# Side-chain replacements in a nanobody against a DUF3291 protein

The target is a DUF3291 domain-containing protein from a Bryobacteraceae bacterium.

Target sequence: MFVSITRLRLRSLLFLPAFLLLNQRCLKQLRSSPGFVRGGELLDKGLTFWTVTLWTSEREMKSFRGADAHSEAMKLLPEWCNEAAIAHWQQDESDLPTWPEAHRKLNETGRLSRVNRPGQNHTARRFREPSSASWRASSFTAS

Starting nanobody, numbered sequentially rather than by an antibody scheme: QVQLQESGGGLVQPGGSLRLSCAASGTISSIDPMGWYRQAPGKERELVASILGNDRTAYAESVEGRFTISRDNVKNTLYLQMNSLKPEDTAMYYCRDLLTGSWGQGTQVTVSS

Modelled complex:
């Protein structure tokens, strides 16, 4: 199984209305994407958003990333975010990693994505631990 | 802690209008982002409109031009004006404080001939 995680932080509340609707469009695209197995999202404190997706292949994840709503997101998020990072790995199990495990992977092998106005944590590769209080993990399966 | 309560749902014919209200029992910051979600039977809850302050709005494509979100910070109330209603708009409608994640209890909207 191929795992992809993304961690984003919006630099301002001004972008939140448009971000939430764009994210919803990306989730619709995700659920119908070939090779998508399951995923989860975390709406963390401080305008921080985590996404984890599980795929049958890296190729299928890359096809999703470059298409439709997600392609639009890749054009907009550099302006909206002051923190953006990704990590990828292979695993044998079909269960999603926990949020602490996703955070650990991000620290170990994460890559920074380009943002137009990086914050201090972004340039320093500092990733705040996911909050354990009032977590809203959502699970998604292929439609 | 903000408590949210929706009202204004009901049965309406296609092409009709309804205005939903969401009363907050605590003080909502004028900058708190608020949203209206809907959930049709057997479907996931989806965001249809969001607002930051009184004028920064965004809409799902399926409702743009037909629905209008607004807020009255004096009355501590969020509104959704729904015009040109279609059977596809039939759902339970929820308001939400998008910063805290708090949900209302929902109000049913049914569009049927």

All structures and binding effects here are model predictions, and experiments might show otherwise.

Round 1. The binder receives L52→G + R96→K + L98→S. L52, in CDR2, lies against target L13, L14 and P17; in CDR3, R96 sits near the like-charged target R136 and L98 rests on target L20. The complex is predicted to be far looser than with the incumbent, here the starting design. No reliable pose emerges. Losing two leucines from a greasy surface is a plausible cause, though the replacements cannot be judged separately.

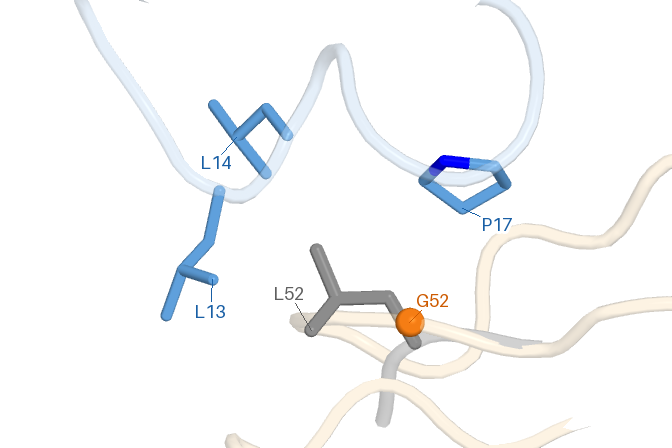
L52→G overlaid on the earlier pose near target L13, L14 and P17, with the old side chain gray, the new one orange and target residues blue. Each close-up shows one of several predicted models, with close polar atoms joined by dashes; only those that persist from model to model count as bonds in the text.

Round 2. Next comes L52→F + Y59→P + L98→E. L52 covers target L13, L14 and P17, Y59 in CDR2 grazes target L21, and L98 meets target L20. The expected effect is much weaker binding, and the model cannot place the variant with confidence. Proline may distort the strand after the CDR2 loop, or glutamate may bring charge too near a leucine.

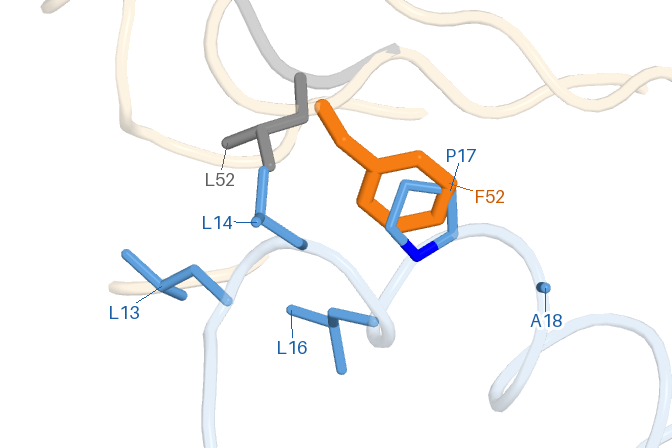
L52→F overlaid on the earlier pose, with target L13, L14, L16, P17 and A18.

Round 3. L99→M changes a CDR3 residue that only brushes target L13. Predicted binding is reduced, and the pose becomes uncertain. So marginal a contact does not explain the loss.

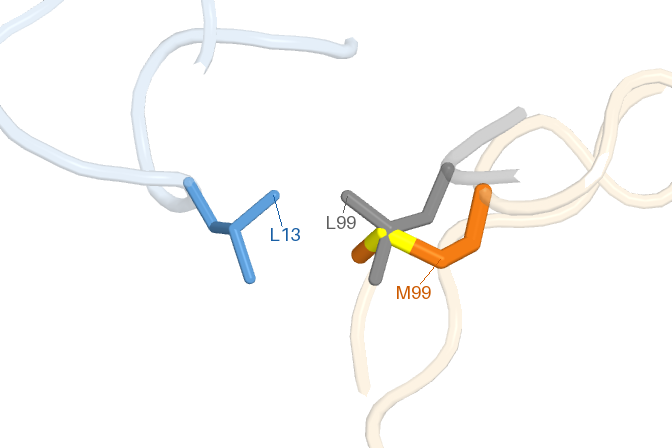
L99→M beside target L13.

Round 4. L52→F is tried alone, at the position facing target L13, L14 and P17. The prediction is a large gain in binding, and this variant becomes the incumbent. F52 keeps all three partners, while binder A58 adds target A18 and L21 to its contact with P17. The broad ring probably covers the hydrophobic patch better and settles CDR2 against the helix. The loss in round 2 therefore points to its other replacements.

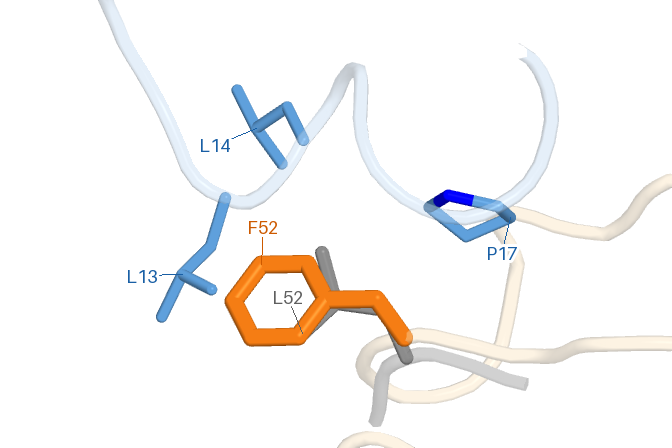
L52→F with target L13, L14 and P17.

Round 5. The replacements are P33→V + R56→M + L98→F. P33 in CDR1 rests on target L16, R56 in CDR2 on target L14, and L98 on target L20. Modelled affinity appears far lower than the incumbent's. Each new side chain keeps its predecessor's partner, so the contacts offer no explanation.

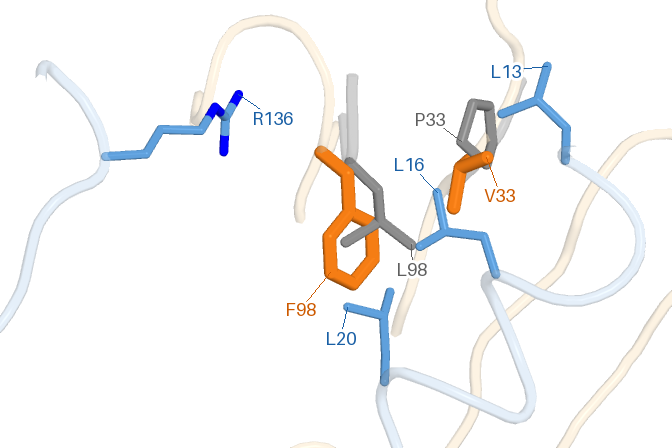
L98→F and P33→V with target L13, L16, L20 and R136.

Round 6. In D32→Y + P33→V + G101→I, D32 of CDR1 starts without a steady contact, P33 lies on target L16, and G101 of CDR3 skims target W135. Binding drops sharply, per the model. The nanobody docks differently, with Y32 on target L21, V33 on target P17 and A18, and I101 on target K75 and L76. The added bulk may favor a different, poorer arrangement.

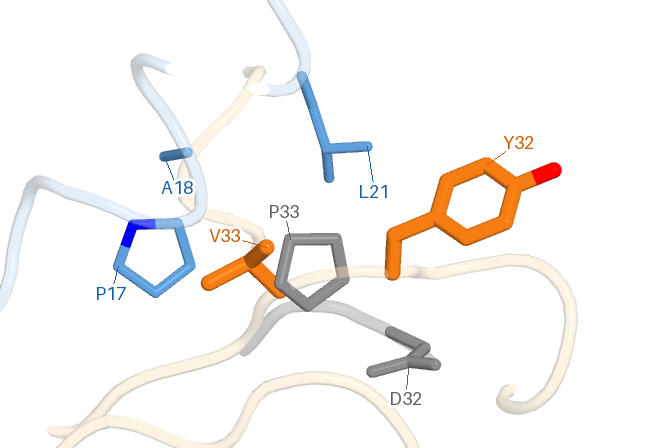
P33→V and D32→Y with target P17, A18 and L21, the old binder overlaid on the new pose.

Round 7. Here the binder carries P33→V + L99→D + G101→I. P33 touches target L16, L99 now has no steady partner, and G101 is at the edge of target W135. The modelled complex is much looser than the incumbent's, and no dependable pose is found. A branched side chain may fit badly where glycine was, but it is not tested alone.

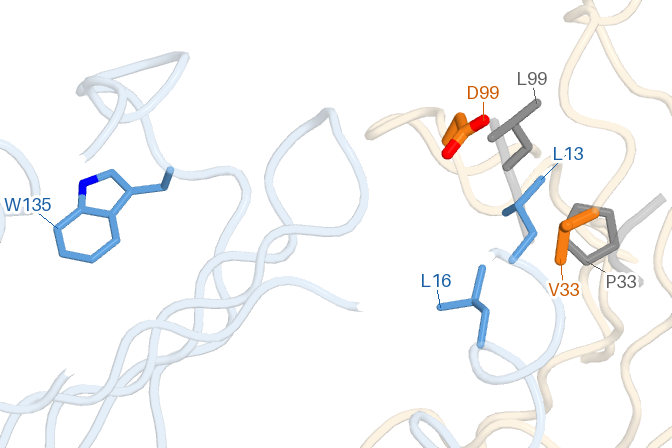
P33→V and L99→D with target L13, L16 and W135.

Round 8. The combination is I31→K + P33→V + L99→D. Neither I31, in CDR1, nor L99 holds a steady contact, while P33 sits on target L16. The predicted effect is stronger binding, and all three are carried into the new incumbent. K31 grazes target L13, V33 stays on L16, and D99 gains a backbone-mediated hydrogen bond with target R136, although binder L98 loosens its hold on target L20. An acid near that arginine plausibly helps, but no replacement can claim the gain alone. Round 7 shared V33 and D99, so the difference lies in keeping G101, changing I31, or both.

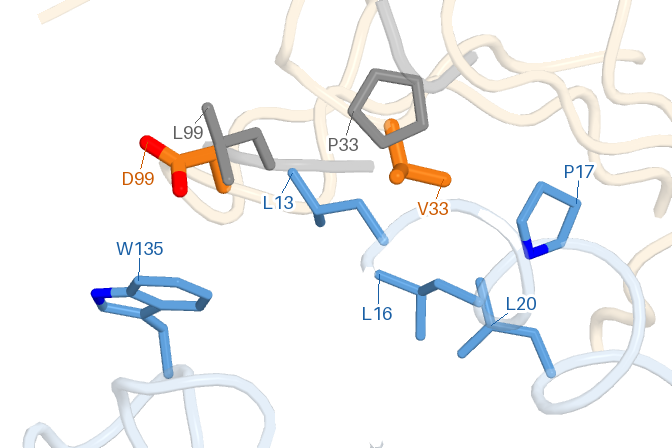
P33→V and L99→D with target L13, L16, P17, L20 and W135.

Round 9. The binder takes S50→P + F52→P + G101→D. S50, in CDR2, lies against target P17 and hydrogen-bonds to its backbone; F52 covers target L13, L14 and P17; G101 skims target W135. Predicted binding is greatly reduced, with no trustworthy pose. The prolines remove a hydroxyl and an aromatic ring and may bend CDR2, while the aspartate's share is unknown.

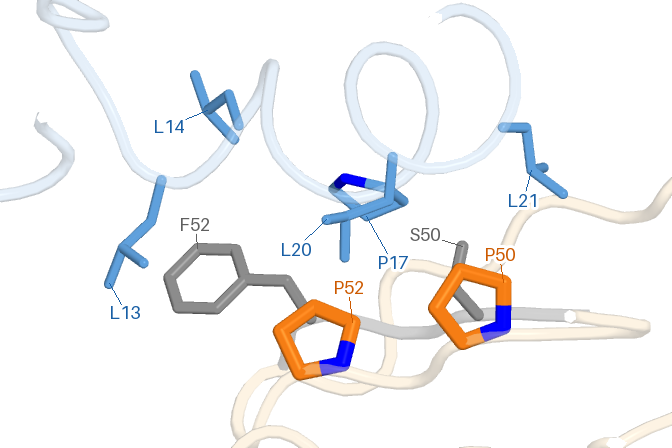
F52→P and S50→P with target L13, L14, P17, L20 and L21.

Round 10. R56→D replaces the arginine lying on target L14. The model predicts a large loss of binding and cannot settle on a pose. Arginine can lay its long aliphatic stem on a leucine while keeping its charge in solvent, whereas aspartate probably brings its charge too close. Methionine kept this contact in round 5, though within a much weaker predicted complex, so reach may not be the only requirement.

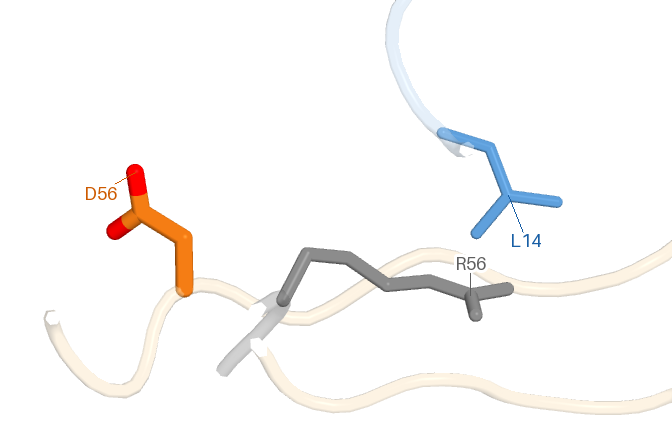
R56→D beside target L14.

Round 11. L98→G removes a side chain that now only brushes target L20 and W135. Predicted affinity appears far below the incumbent's, and the docking is unresolved. Those light contacts hardly account for this; the leucine may also support the shape of CDR3, which glycine would make more flexible.

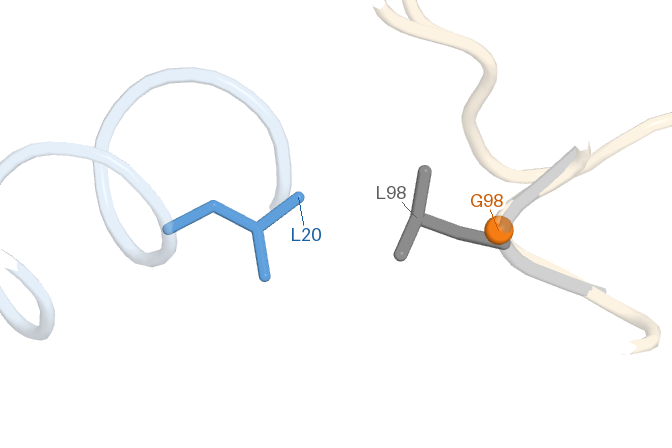
L98→G overlaid on the earlier pose, beside target L20.

Round 12. I51→S + F52→S + Y59→F all fall in CDR2. I51 and Y59 lightly touch target P17 and L21 respectively, and F52 spans target L13, L14 and P17. Binding falls steeply, per the model, leaving no credible pose. The two serines strip away hydrophobic bulk, which seems a likelier cause than losing the tyrosine hydroxyl.

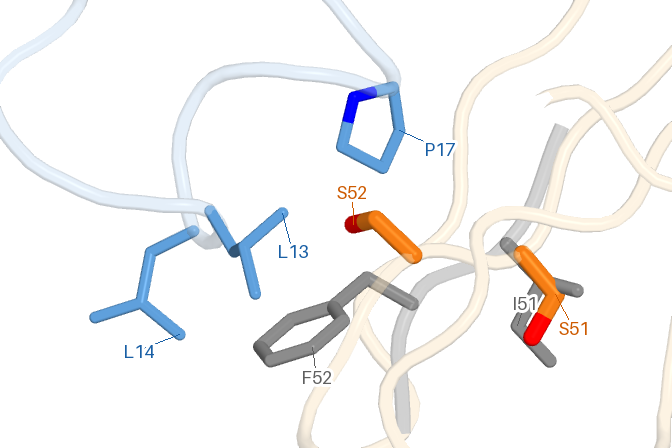
F52→S and I51→S overlaid on the earlier pose, with target L13, L14 and P17.

Round 13. F52→S alone replaces the ring on target L13, L14 and P17. The complex is expected to be far looser than the incumbent's, again without a reliable pose. This replacement is thus enough to give a loss like that of round 12, presumably because a small polar side chain leaves the patch uncovered.

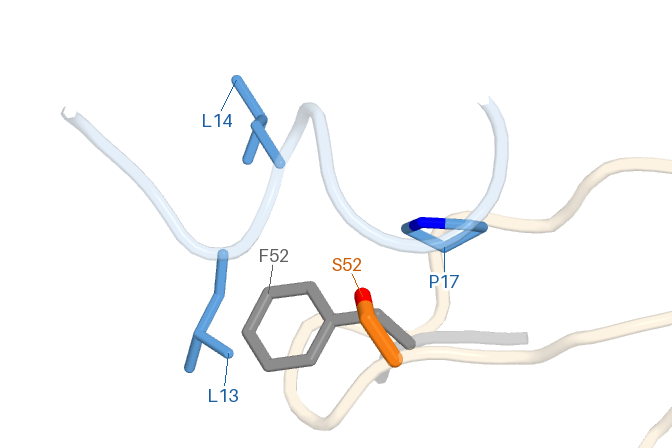
F52→S with target L13, L14 and P17.

Round 14. K31→N alters a residue at the fringe of target L13. Computed binding is neither appreciably stronger nor weaker, and the incumbent keeps K31. N31 makes the same glancing contact, which suggests that lysine's charge and length were not essential to the gain in round 8.

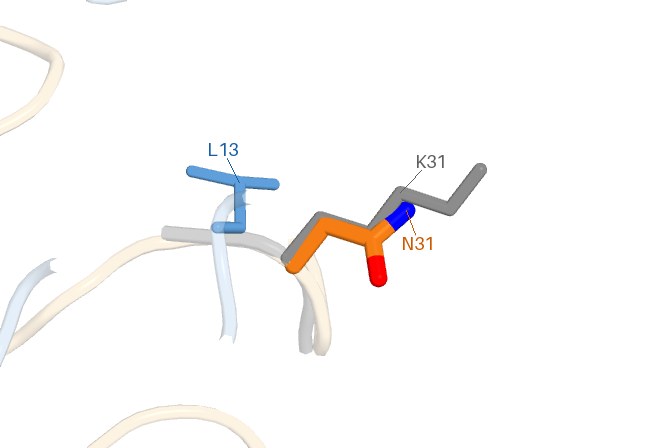
K31→N beside target L13.

Round 15. L98→E is tried alone, where leucine lightly touches target L20 and W135. Predicted binding is strongly reduced. The nanobody shifts to another pose, in which E98 has no steady partner. A carboxylate probably suits this nonpolar neighborhood poorly, and it may also have contributed to the loss in round 2.

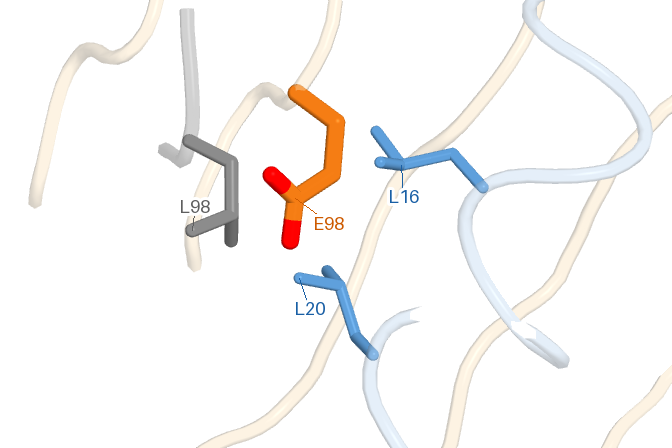
L98→E with target L16 and L20.

Round 16. The replacements are F52→T + D99→L + G101→Q. F52 covers target L13, L14 and P17, D99 hydrogen-bonds with target R136, and G101 borders target W135. The prediction is a large loss, with no well-defined pose. Threonine is probably too small for the patch, as serine seems to be, but the other replacements may contribute.

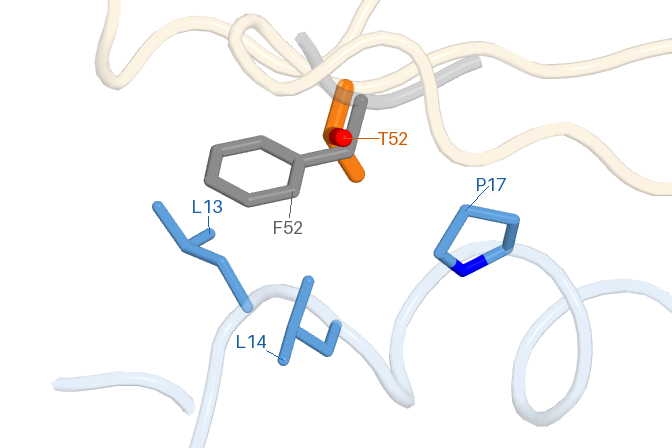
F52→T with target L13, L14 and P17.

The best design is the incumbent from round 8, carrying I31→K + P33→V + L52→F + L99→D. It is predicted to bind far better than the start, with a confidently modelled interface.

Final sequence: QVQLQESGGGLVQPGGSLRLSCAASGTISSKDVMGWYRQAPGKERELVASIFGNDRTAYAESVEGRFTISRDNVKNTLYLQMNSLKPEDTAMYYCRDLDTGSWGQGTQVTVSS

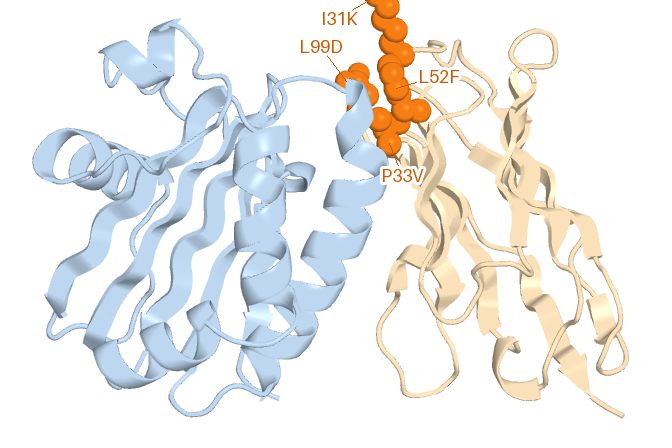
The whole final complex, with the target pale blue, the binder pale orange and the side chains that differ from the start as orange spheres.

The predictions favor a binder that covers the target's hydrophobic helical surface from L13 to L21. The clearest preference is a large hydrophobic side chain at binder position 52, where phenylalanine beats leucine over target L13, L14 and P17. Around it, binder V33 meets target L16, the long R56 lies on L14, the small S50 and A58 fit against P17, and framework L47 covers L20 and L21.

Polar contacts border this patch. Binder E44 and E46 form salt bridges with target R31 and K28, and L47 makes a backbone hydrogen bond with target Q24, though none of these positions is varied. In CDR3, the predictions favor keeping L98 despite its light contacts, and D99 near target R136 as part of a beneficial combination. Binder position 31 accepts lysine or asparagine.

The predictions disfavor serine at binder position 52, aspartate at 56, and glycine or glutamate at 98. Prolines in CDR2 and replacements of G101 also look risky, although both appear only alongside other changes.